Student: The target is anthranilate synthase: MVEVLVIDNIDSFVYNLVQYIGELGAKPKVKINDISIEKIKTLNPEKIVISPGPGRPENAGNIIKIIQEFGPKIPILGVCLGHQGIAVAFDGTVGLSKNLMHGKVSVIKHDGKGIFKGIKNPFEGTRYHSLVVEEETLPDCFEVSARAIDEFEEIMAMRHKDFPIKGVQFHPESILTEEGKKIIKNFLDGE

The starting antibody Fv, numbered sequentially along each chain, is: VH: QVQLVQSGAEVKKPGASVKVSCKASGYDSDVMLINWMRQAPGQGLEWMGWIVDNPDRTKYADKFQGRVTFTLDTSISTAYMELSRLRSDDTAVYYCARRGESITVIAYWGQGTLVTVSS VL: DVVMTQSPLSLPVTLGQPASISCRSSQSLNDIFGSRNLHWYLQKPGQSPQLLIYKISNRASGVPDRFSGSGSGTDFTLKISRVEAEDVGVYYCMQGLQSRKTFGQGTKLEIK

Predicted structure:
């Protein structure tokens, strides 16, 4: 049973993620984002999932340090704020989304690789964010794996070229996200 | 309307430094990202790098690494480019530029600042 | 670094005739979504560069429909269906792949 550390960024519905992880046969353990590096080493998780949350990723407890310390070694999936934290951890910048879509779905196109293996293309995904990764600052070590289909084409997912680090801007834990549970399954399966 | 207004022309001797300012107005973005380019007389455009606030970060083209410094003063919406240890082949028009609000590519350019380096 | 190569470098054109400018990159500018990372700028005499075409084929605001862009991969083209006197200047392609930008050498368009 895969042990998954879920870093909770004080998200009101983080347990939707936890529920999917458990239903998919993994063993989730939830810790608030102020957990220390040493405590994480003691827990020795096989995978890390970083939840959505309010505000800017730079102010979300220890998530930047956690990504920098463990990302080269342990698979990480960042969701919404967690995705933004991954970009910032590698010197990217976040700014206001050009399309403020609170509680709406977007049509998202993806590359069919990794966590998107076997996923409908395009698919509808839920967005709850006011911030997005500024594409001009996207670190060279990342490649874009999904975008919104609209005039702005904002980044909806990315993966590190070398390390097992992936981020999604949309919410795979939402019931309105088509095949969201399967995307999480792909991450847990090592995709 | 977004505008980028640069400081005036400068004449410098080899070995000196120059600091060019770029004041942005008409901005409605919470992120200030400014690109810098230059164009030597009769030559093409050359990208020098960018600076962004929130947090402050810079990217320099390899050719300029160690000689150029970008800074921002967000309280007056002004970017600065400082180039040190000037050589005669640094004679160029220097431009600041930024992306549009709806267009995710560089769309607005300053008027240019001629820097002449001569002994 | 991605090297951008333009041809021709000098383009004398008779007023009212078509013009075509080629831009080639040293590596593919396609991303996996068909996103377009190639843009065109016009620098009129004595002026700053201005955005003409972005993401291969999209005209910037105020750009006449006689301008069109096309291409993919490593090969891109800017076309002017009927050259007017106001089109005189130097045309640059630029790639914006990731955070680093590079320009072509420029194509000087002149009226014969």
């Amino acid at each position: 049973m895969v042990e998954v550390l879920v870093i909770d960024n004080i998200d009101s519905f983080v347990y939707n993620l936890v529920q999917y992880i458990g239903e998919l046969g993994a063993k989730p353990k939830v810790k608030i984002n102020d957990i220390s590096i040493e405590k994480i080493k003691t827990l020795n998780p096989e995978k890390i999932v970083i939840s959505p949350g309010p505000g800017r990723p730079e102010n979300a407890g220890n998530i930047i340090k956690i990504i920098q310390e463990f990302g080269p070694k342990i698979p990480i999936l960042g969701v919404c704020l967690g995705h933004q934290g991954i970009a910032v951890a590698f010197d990217g910048t976040v700014g206001l989304s050009k399309n403020l879509m609170h509680g709406k779905v977007s049509v998202i196109k993806h590359d069919g690789k990794g966590i998107f293996k076997g996923i409908k293309n395009p698919f509808e995904g839920t967005r709850y964010h006011s911030l997005v990764v500024e594409e001009e600052t996207l670190p060279d070590c990342f490649e874009v794996s999904a975008r919104a289909i609209d005039e702005f084409e904002e980044i909806m997912a990315m993966r590190h070229k070398d390390f097992p680090i992936k981020g999604v801007q949309f919410h795979p834990e939402s019931i309105l996200t088509e095949e969201g549970k399967k995307i999480i399954k792909n991450f847990l399966d090592g995709e | 309307q977004v505008q980028l207004v640069q400081s005036g022309a400068e004449v410098k001797k080899p070995g000196a430094s120059v600091k060019v300012s770029c004041k942005a107005s008409g901005y409605d973005s919470d992120v200030m990202l400014i690109n810098w380019m230059r164009q030597a007389p009769g030559q093409g455009l050359e990208w020098m790098g960018w600076i962004v606030d929130n947090p402050d970060r810079t990217k320099y083209a390899d050719k300029f690494q160690g000689r150029v410094t970008f800074t921002l003063d967000t309280s007056i919406s002004t970017a600065y480019m400082e180039l040190s240890r000037l050589r005669s082949d640094d004679t160029a028009v220097y431009y600041c530029a930024r992306r549009g609000e709806s267009i995710t590519v560089i769309a607005y350019w300053g008027q240019g600042t001629l820097v002449t380096v001569s002994s | 670094d991605v090297v951008m190569t333009q041809s021709p470098l000098s383009l004398p054109v008779t007023l009212g005739q078509p013009a075509s400018i080629s831009c080639r990159s040293s590596q593919s500018l396609n991303d996996i979504f068909g996103s377009r990372n190639l843009h065109w700028y016009l620098q009129k005499p004595g002026q700053s560069p201005q955005l003409l075409i972005y993401k291969i084929s999209n005209r910037a605001s105020g750009v006449p429909d006689r301008f069109s862009g096309s291409g993919s991969g490593t090969d891109f083209t800017l076309k002017i269906s009927r050259v007017e006197a106001e089109d005189v200047g130097v045309y640059y392609c630029m790639q914006g792949l990731q955070s680093r930008k590079t320009f072509g050498q420029g194509t000087k368009l002149e009226i014969k």

Tutor: Every structure and every change in binding here is a computed prediction, unconfirmed by measurement.

Student: The first round makes light-chain F33W and Q98Y. Would that improve our hit?

Tutor: No, it's a large predicted setback. In CDR-L1, tryptophan covers the same target patch as phenylalanine, including Val144 to Arg147, but loses a backbone hydrogen bond to Lys109. In CDR-L3, tyrosine only grazes target Asp140, where glutamine rested. Extra bulk may fit poorly at either site.

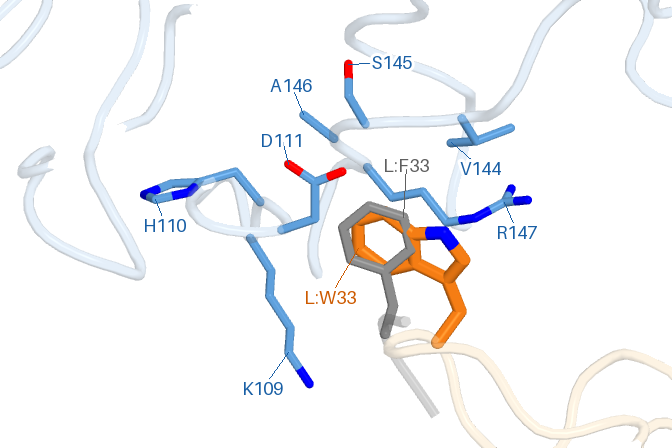
Light-chain F33W beside target Lys109 and Val144 to Arg147, with the old side chain gray, the new orange and target residues blue. Each close-up shows one of several predicted models, with close polar atoms joined by dashes; the description keeps to bonds found in a majority of the models.

Student: Is binding diminished with heavy-chain D30Y and L33H?

Tutor: Yes, predicted binding falls sharply. In CDR-H1, Asp30 hydrogen-bonds to the backbone of target Leu96, and Leu33 lies against target Glu136. The variant cannot be placed reliably, so its contacts offer no explanation.

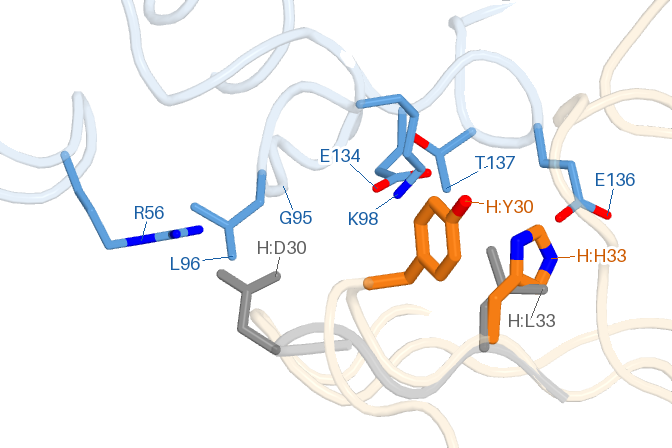
Heavy-chain D30Y and L33H laid onto the earlier pose, near target Leu96 and Glu136.

Student: How does heavy-chain V52Y with light-chain I32V stack up against the incumbent?

Tutor: Far behind in the prediction, so the starting design stays. Heavy-chain Val52 sits against target Thr93, and light-chain Ile32 against target Asp111. Tyrosine might crowd CDR-H2, but the variant's pose is too uncertain to tell.

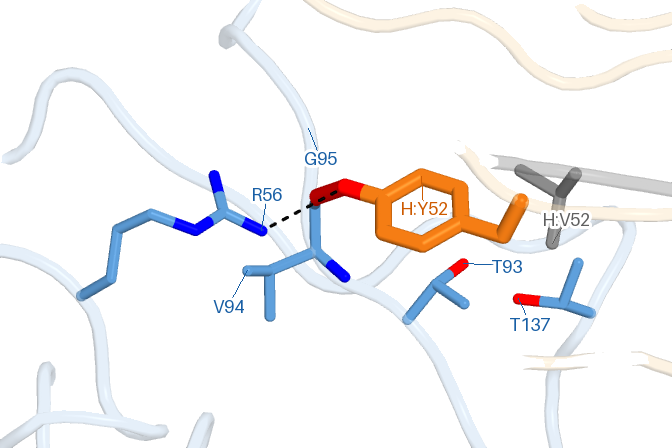
Heavy-chain V52Y near target Arg56, Thr93 and Val94.

Student: Would adopting light-chain N37Y and Q98G improve our hit?

Tutor: Yes, a predicted improvement, and both carry forward. Tyr37 brushes target Glu135 and Arg147, where asparagine had no stable contact. Glycine gives up most of glutamine's contact with target Asp140, but the backbone of neighboring light-chain Ser99 now hydrogen-bonds to that aspartate. Perhaps glycine lets CDR-L3 settle differently.

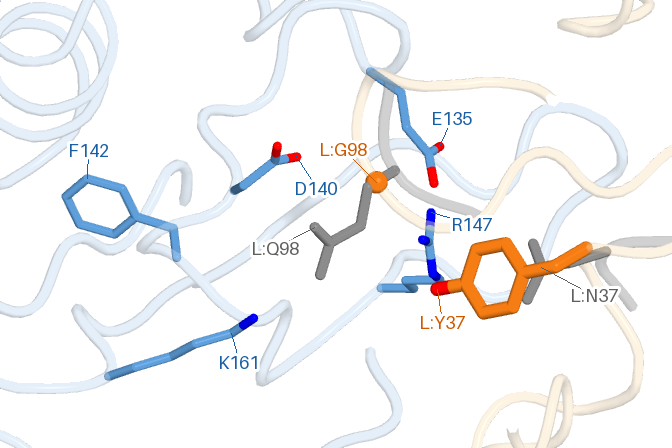
Light-chain Q98G and N37Y with target Glu135, Asp140 and Arg147.

Student: Do heavy-chain R57N and E101D diminish binding?

Tutor: Yes, it's modelled as weaker. Asn57 keeps a hydrogen bond to the backbone of target Asp91, but loses arginine's salt bridge there and its bond to target Val88. Either acid at heavy-chain 101 only skims target Lys98. Losing arginine's reach and charge is the likelier cause, though it isn't isolated.

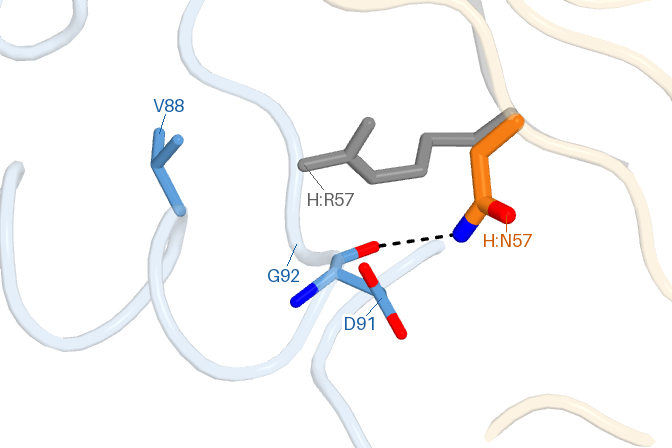
Heavy-chain R57N beside target Val88, Asp91 and Gly92.

Student: How does light-chain S35P compare with the incumbent?

Tutor: It's predicted ahead, and takes over. Neither residue holds the target, so proline may act by shaping CDR-L1. Light-chain Asp31 gains a salt bridge to target Arg147. Light-chain Ile32 trades its backbone bond to target Lys109 for contact with Ser145, while light-chain Phe33 leaves target Val144 and Ser145.

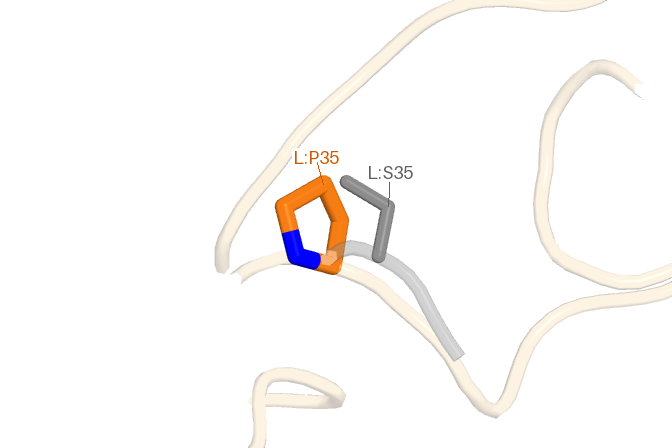
Light-chain S35P, with no target residue close enough to draw.

Student: Would switching to heavy-chain L33K be an improvement?

Tutor: No, a computed setback. Leucine rests on target Glu136, whereas lysine hardly meets it despite the opposite charge. Light-chain Lys101 also loses its salt bridge to that glutamate. A second positive charge may disturb an existing pairing.

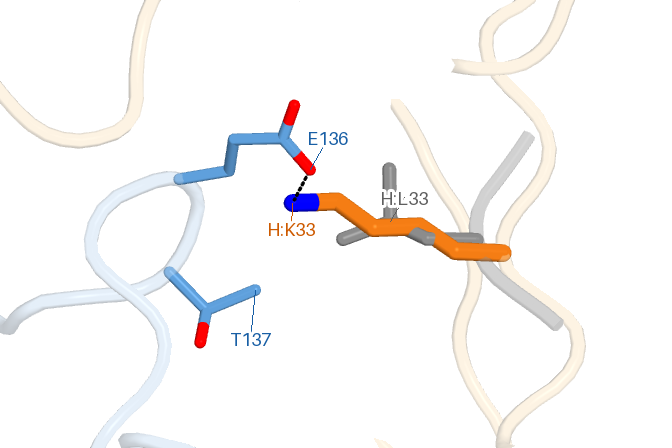
Heavy-chain L33K beside target Glu136 and Thr137.

Student: Is binding diminished by heavy-chain V31Q and S102G with light-chain I32S?

Tutor: No, it's predicted to be enhanced, and all three are kept. Gln31 hydrogen-bonds to target Thr93 and the Val94 backbone, which valine's side chain cannot do. Gly102 stays marginal near target Phe152, while Ser32 keeps target Asp111 but lets go of His110 and Ser145. Glutamine's bonds are a plausible reason, but the credit belongs to the set.

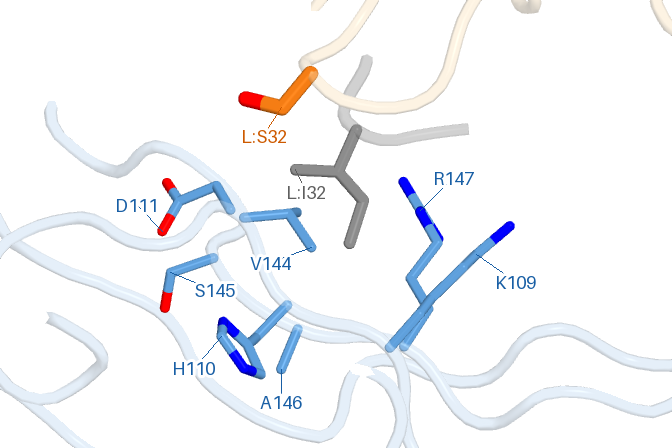
Light-chain I32S near target His110, Asp111 and Ser145.

Student: Where do light-chain I56V and K101R stand against the incumbent?

Tutor: Roughly level in the prediction, so the incumbent stays. Position 56 has no lasting target contact either way. Arg101 replaces lysine's salt bridge to target Glu136 with a hydrogen bond to its backbone, possibly an even trade.

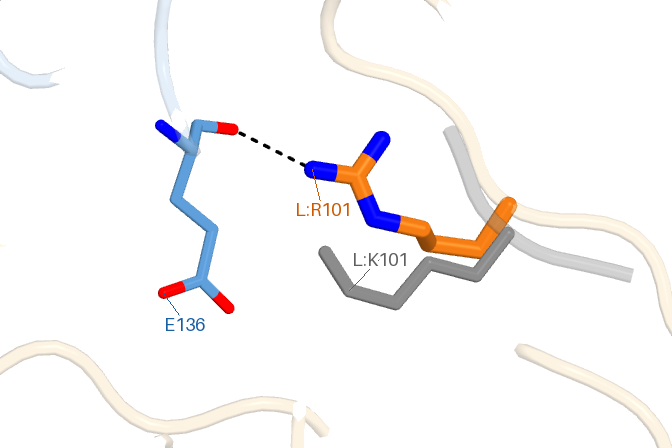
Light-chain K101R beside target Glu136.

Student: Would heavy-chain D53N and I106L, plus light-chain I56V, improve our hit?

Tutor: Yes, the predicted gain makes this the incumbent. Direct contacts don't explain it: only heavy-chain 106 reaches the target, grazing Glu136 before and after. The effect may be indirect, since heavy-chain Leu33 now meets target Glu134, heavy-chain Ile103 meets target Phe152, and heavy-chain Asn54 bonds backbone to backbone with target Val94.

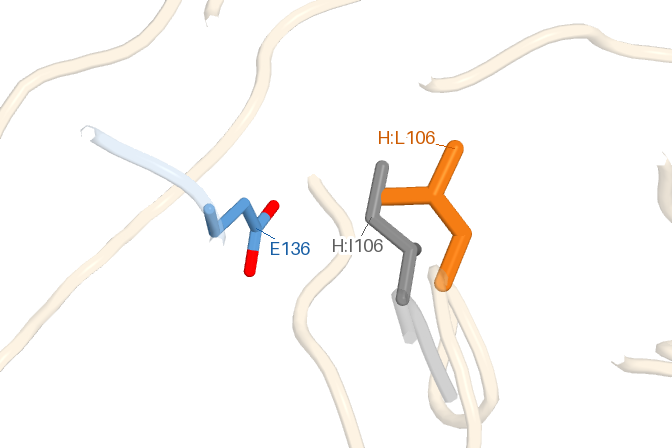
Heavy-chain I106L beside target Glu136.

Student: Does binding diminish with heavy-chain L106W and light-chain Y37K?

Tutor: Yes, the predicted loss is large. Trp106 gains a hydrogen bond to target Glu136. Tyr37 had been hydrogen-bonding to both target Glu135 and Arg147; lysine pairs with the glutamate but puts positive charge beside the arginine. The recently gained heavy-chain Asn54 and Ile103 contacts also vanish. Repulsion, bulk or both could outweigh the new bonds.

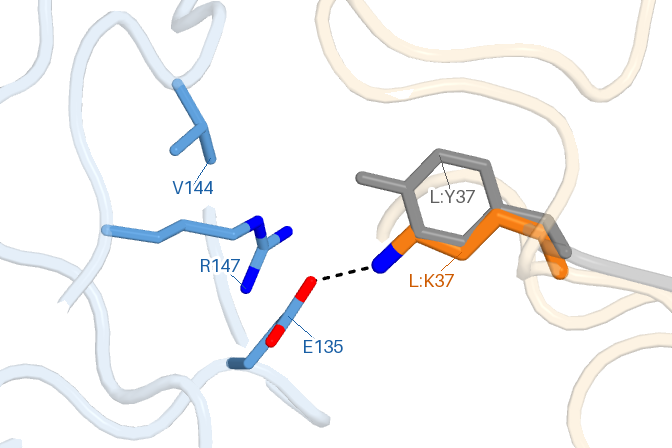
Light-chain Y37K with target Glu135, Val144 and Arg147.

Student: How does light-chain S99K stack up?

Tutor: About level as modelled, and it isn't kept. Lysine reaches target Leu138, Pro139 and the Asp91 backbone, but sacrifices serine's side-chain hydrogen bond to target Asp140. Gains and losses seem to cancel.

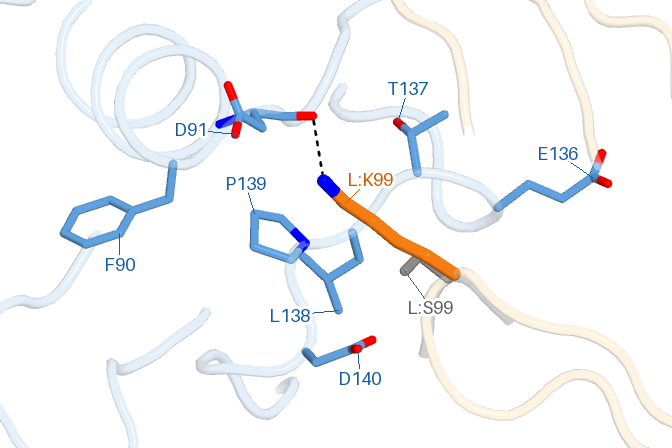
Light-chain S99K near target Asp91 and Thr137 to Asp140.

Student: Would trading the incumbent for heavy-chain G100N with light-chain K101R help?

Tutor: No, a predicted setback. Heavy-chain 100 makes no steady contact in either form, and Arg101 again gives up the salt bridge to target Glu136. New salt bridges appear in CDR-H3, but heavy-chain Leu33, Asn54 and Ile103 lose contacts. K101R featured in a level round, so I suspect the lost glycine, although the backgrounds differ.

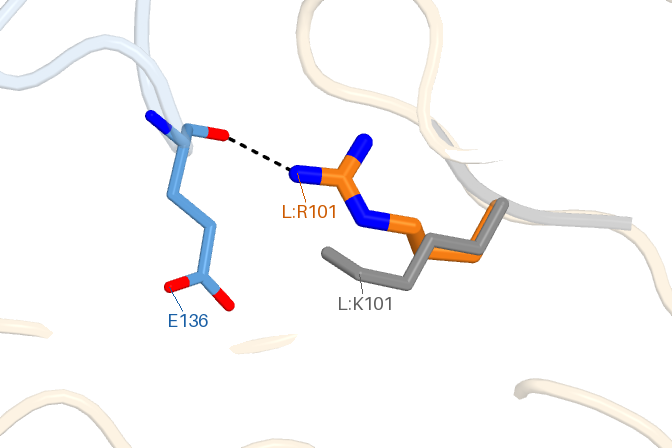
Light-chain K101R next to target Glu136.

Student: Is binding diminished with heavy-chain Q31L and R57F plus light-chain F33Q?

Tutor: Yes, greatly, by prediction. Leu31 touches target Glu134 but forfeits the hydrogen bonds to Thr93 and Val94. Phe57 still leans on target Asp91, without arginine's salt bridge or hydrogen bonds. Gln33 retains only target Lys109 from phenylalanine's broad patch. Any of these losses could contribute.

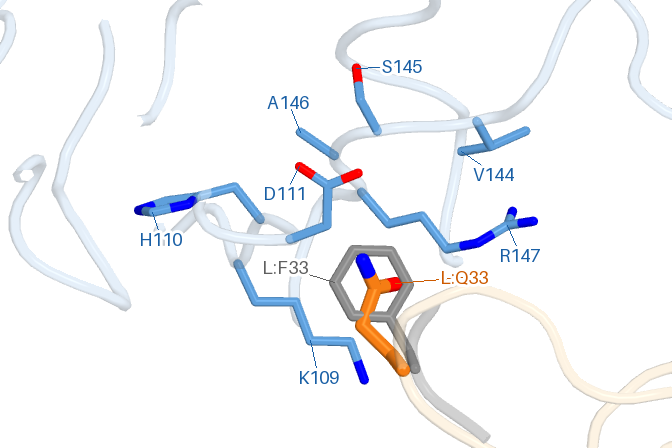
Light-chain F33Q near target Lys109, His110 and Ser145 to Arg147.

Student: Which design comes out best?

Tutor: The one with heavy-chain V31Q, D53N, S102G and I106L, and light-chain I32S, S35P, N37Y, I56V and Q98G. It's predicted to bind far better than the start, with a confidently modelled interface: VH: QVQLVQSGAEVKKPGASVKVSCKASGYDSDQMLINWMRQAPGQGLEWMGWIVNNPDRTKYADKFQGRVTFTLDTSISTAYMELSRLRSDDTAVYYCARRGEGITVLAYWGQGTLVTVSS VL: DVVMTQSPLSLPVTLGQPASISCRSSQSLNDSFGPRYLHWYLQKPGQSPQLLIYKVSNRASGVPDRFSGSGSGTDFTLKISRVEAEDVGVYYCMQGLGSRKTFGQGTKLEIK

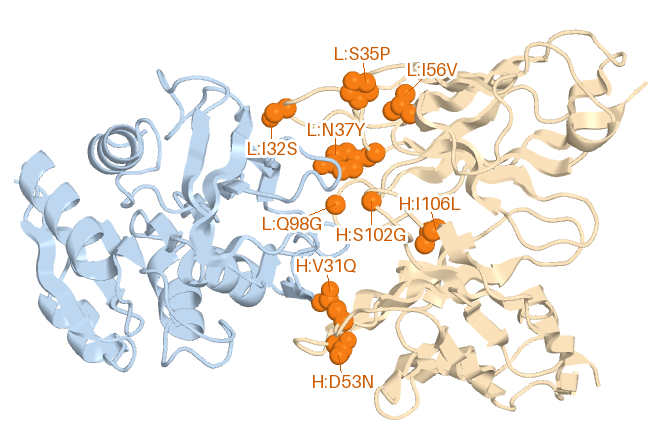
The whole final complex, target pale blue and binder pale orange, with side chains that differ from the start as orange spheres.

Student: What does this target want from a binder?

Tutor: On the heavy chain, the predictions favor hydrogen-bonding Gln31 at target Thr93 and Val94, long, positive Arg57 at target Asp91, and nonpolar Leu33 against target Glu134 and Glu136. On the light chain, they favor aromatic Phe33 across the target's Lys109 and Ser145 strands, neutral Tyr37 linking target Glu135 and Arg147, and a positive side chain at 101 for target Glu136. They also favor light-chain Pro35, apparently for loop shape.

They disfavor lysine at heavy-chain 33, even with an acid nearby, and the combinations that strip polar bonds or bring large aromatics to heavy-chain 30, 52 or 106, or tryptophan to light-chain 33. Most of these preferences come from grouped edits, so each position's share remains an inference.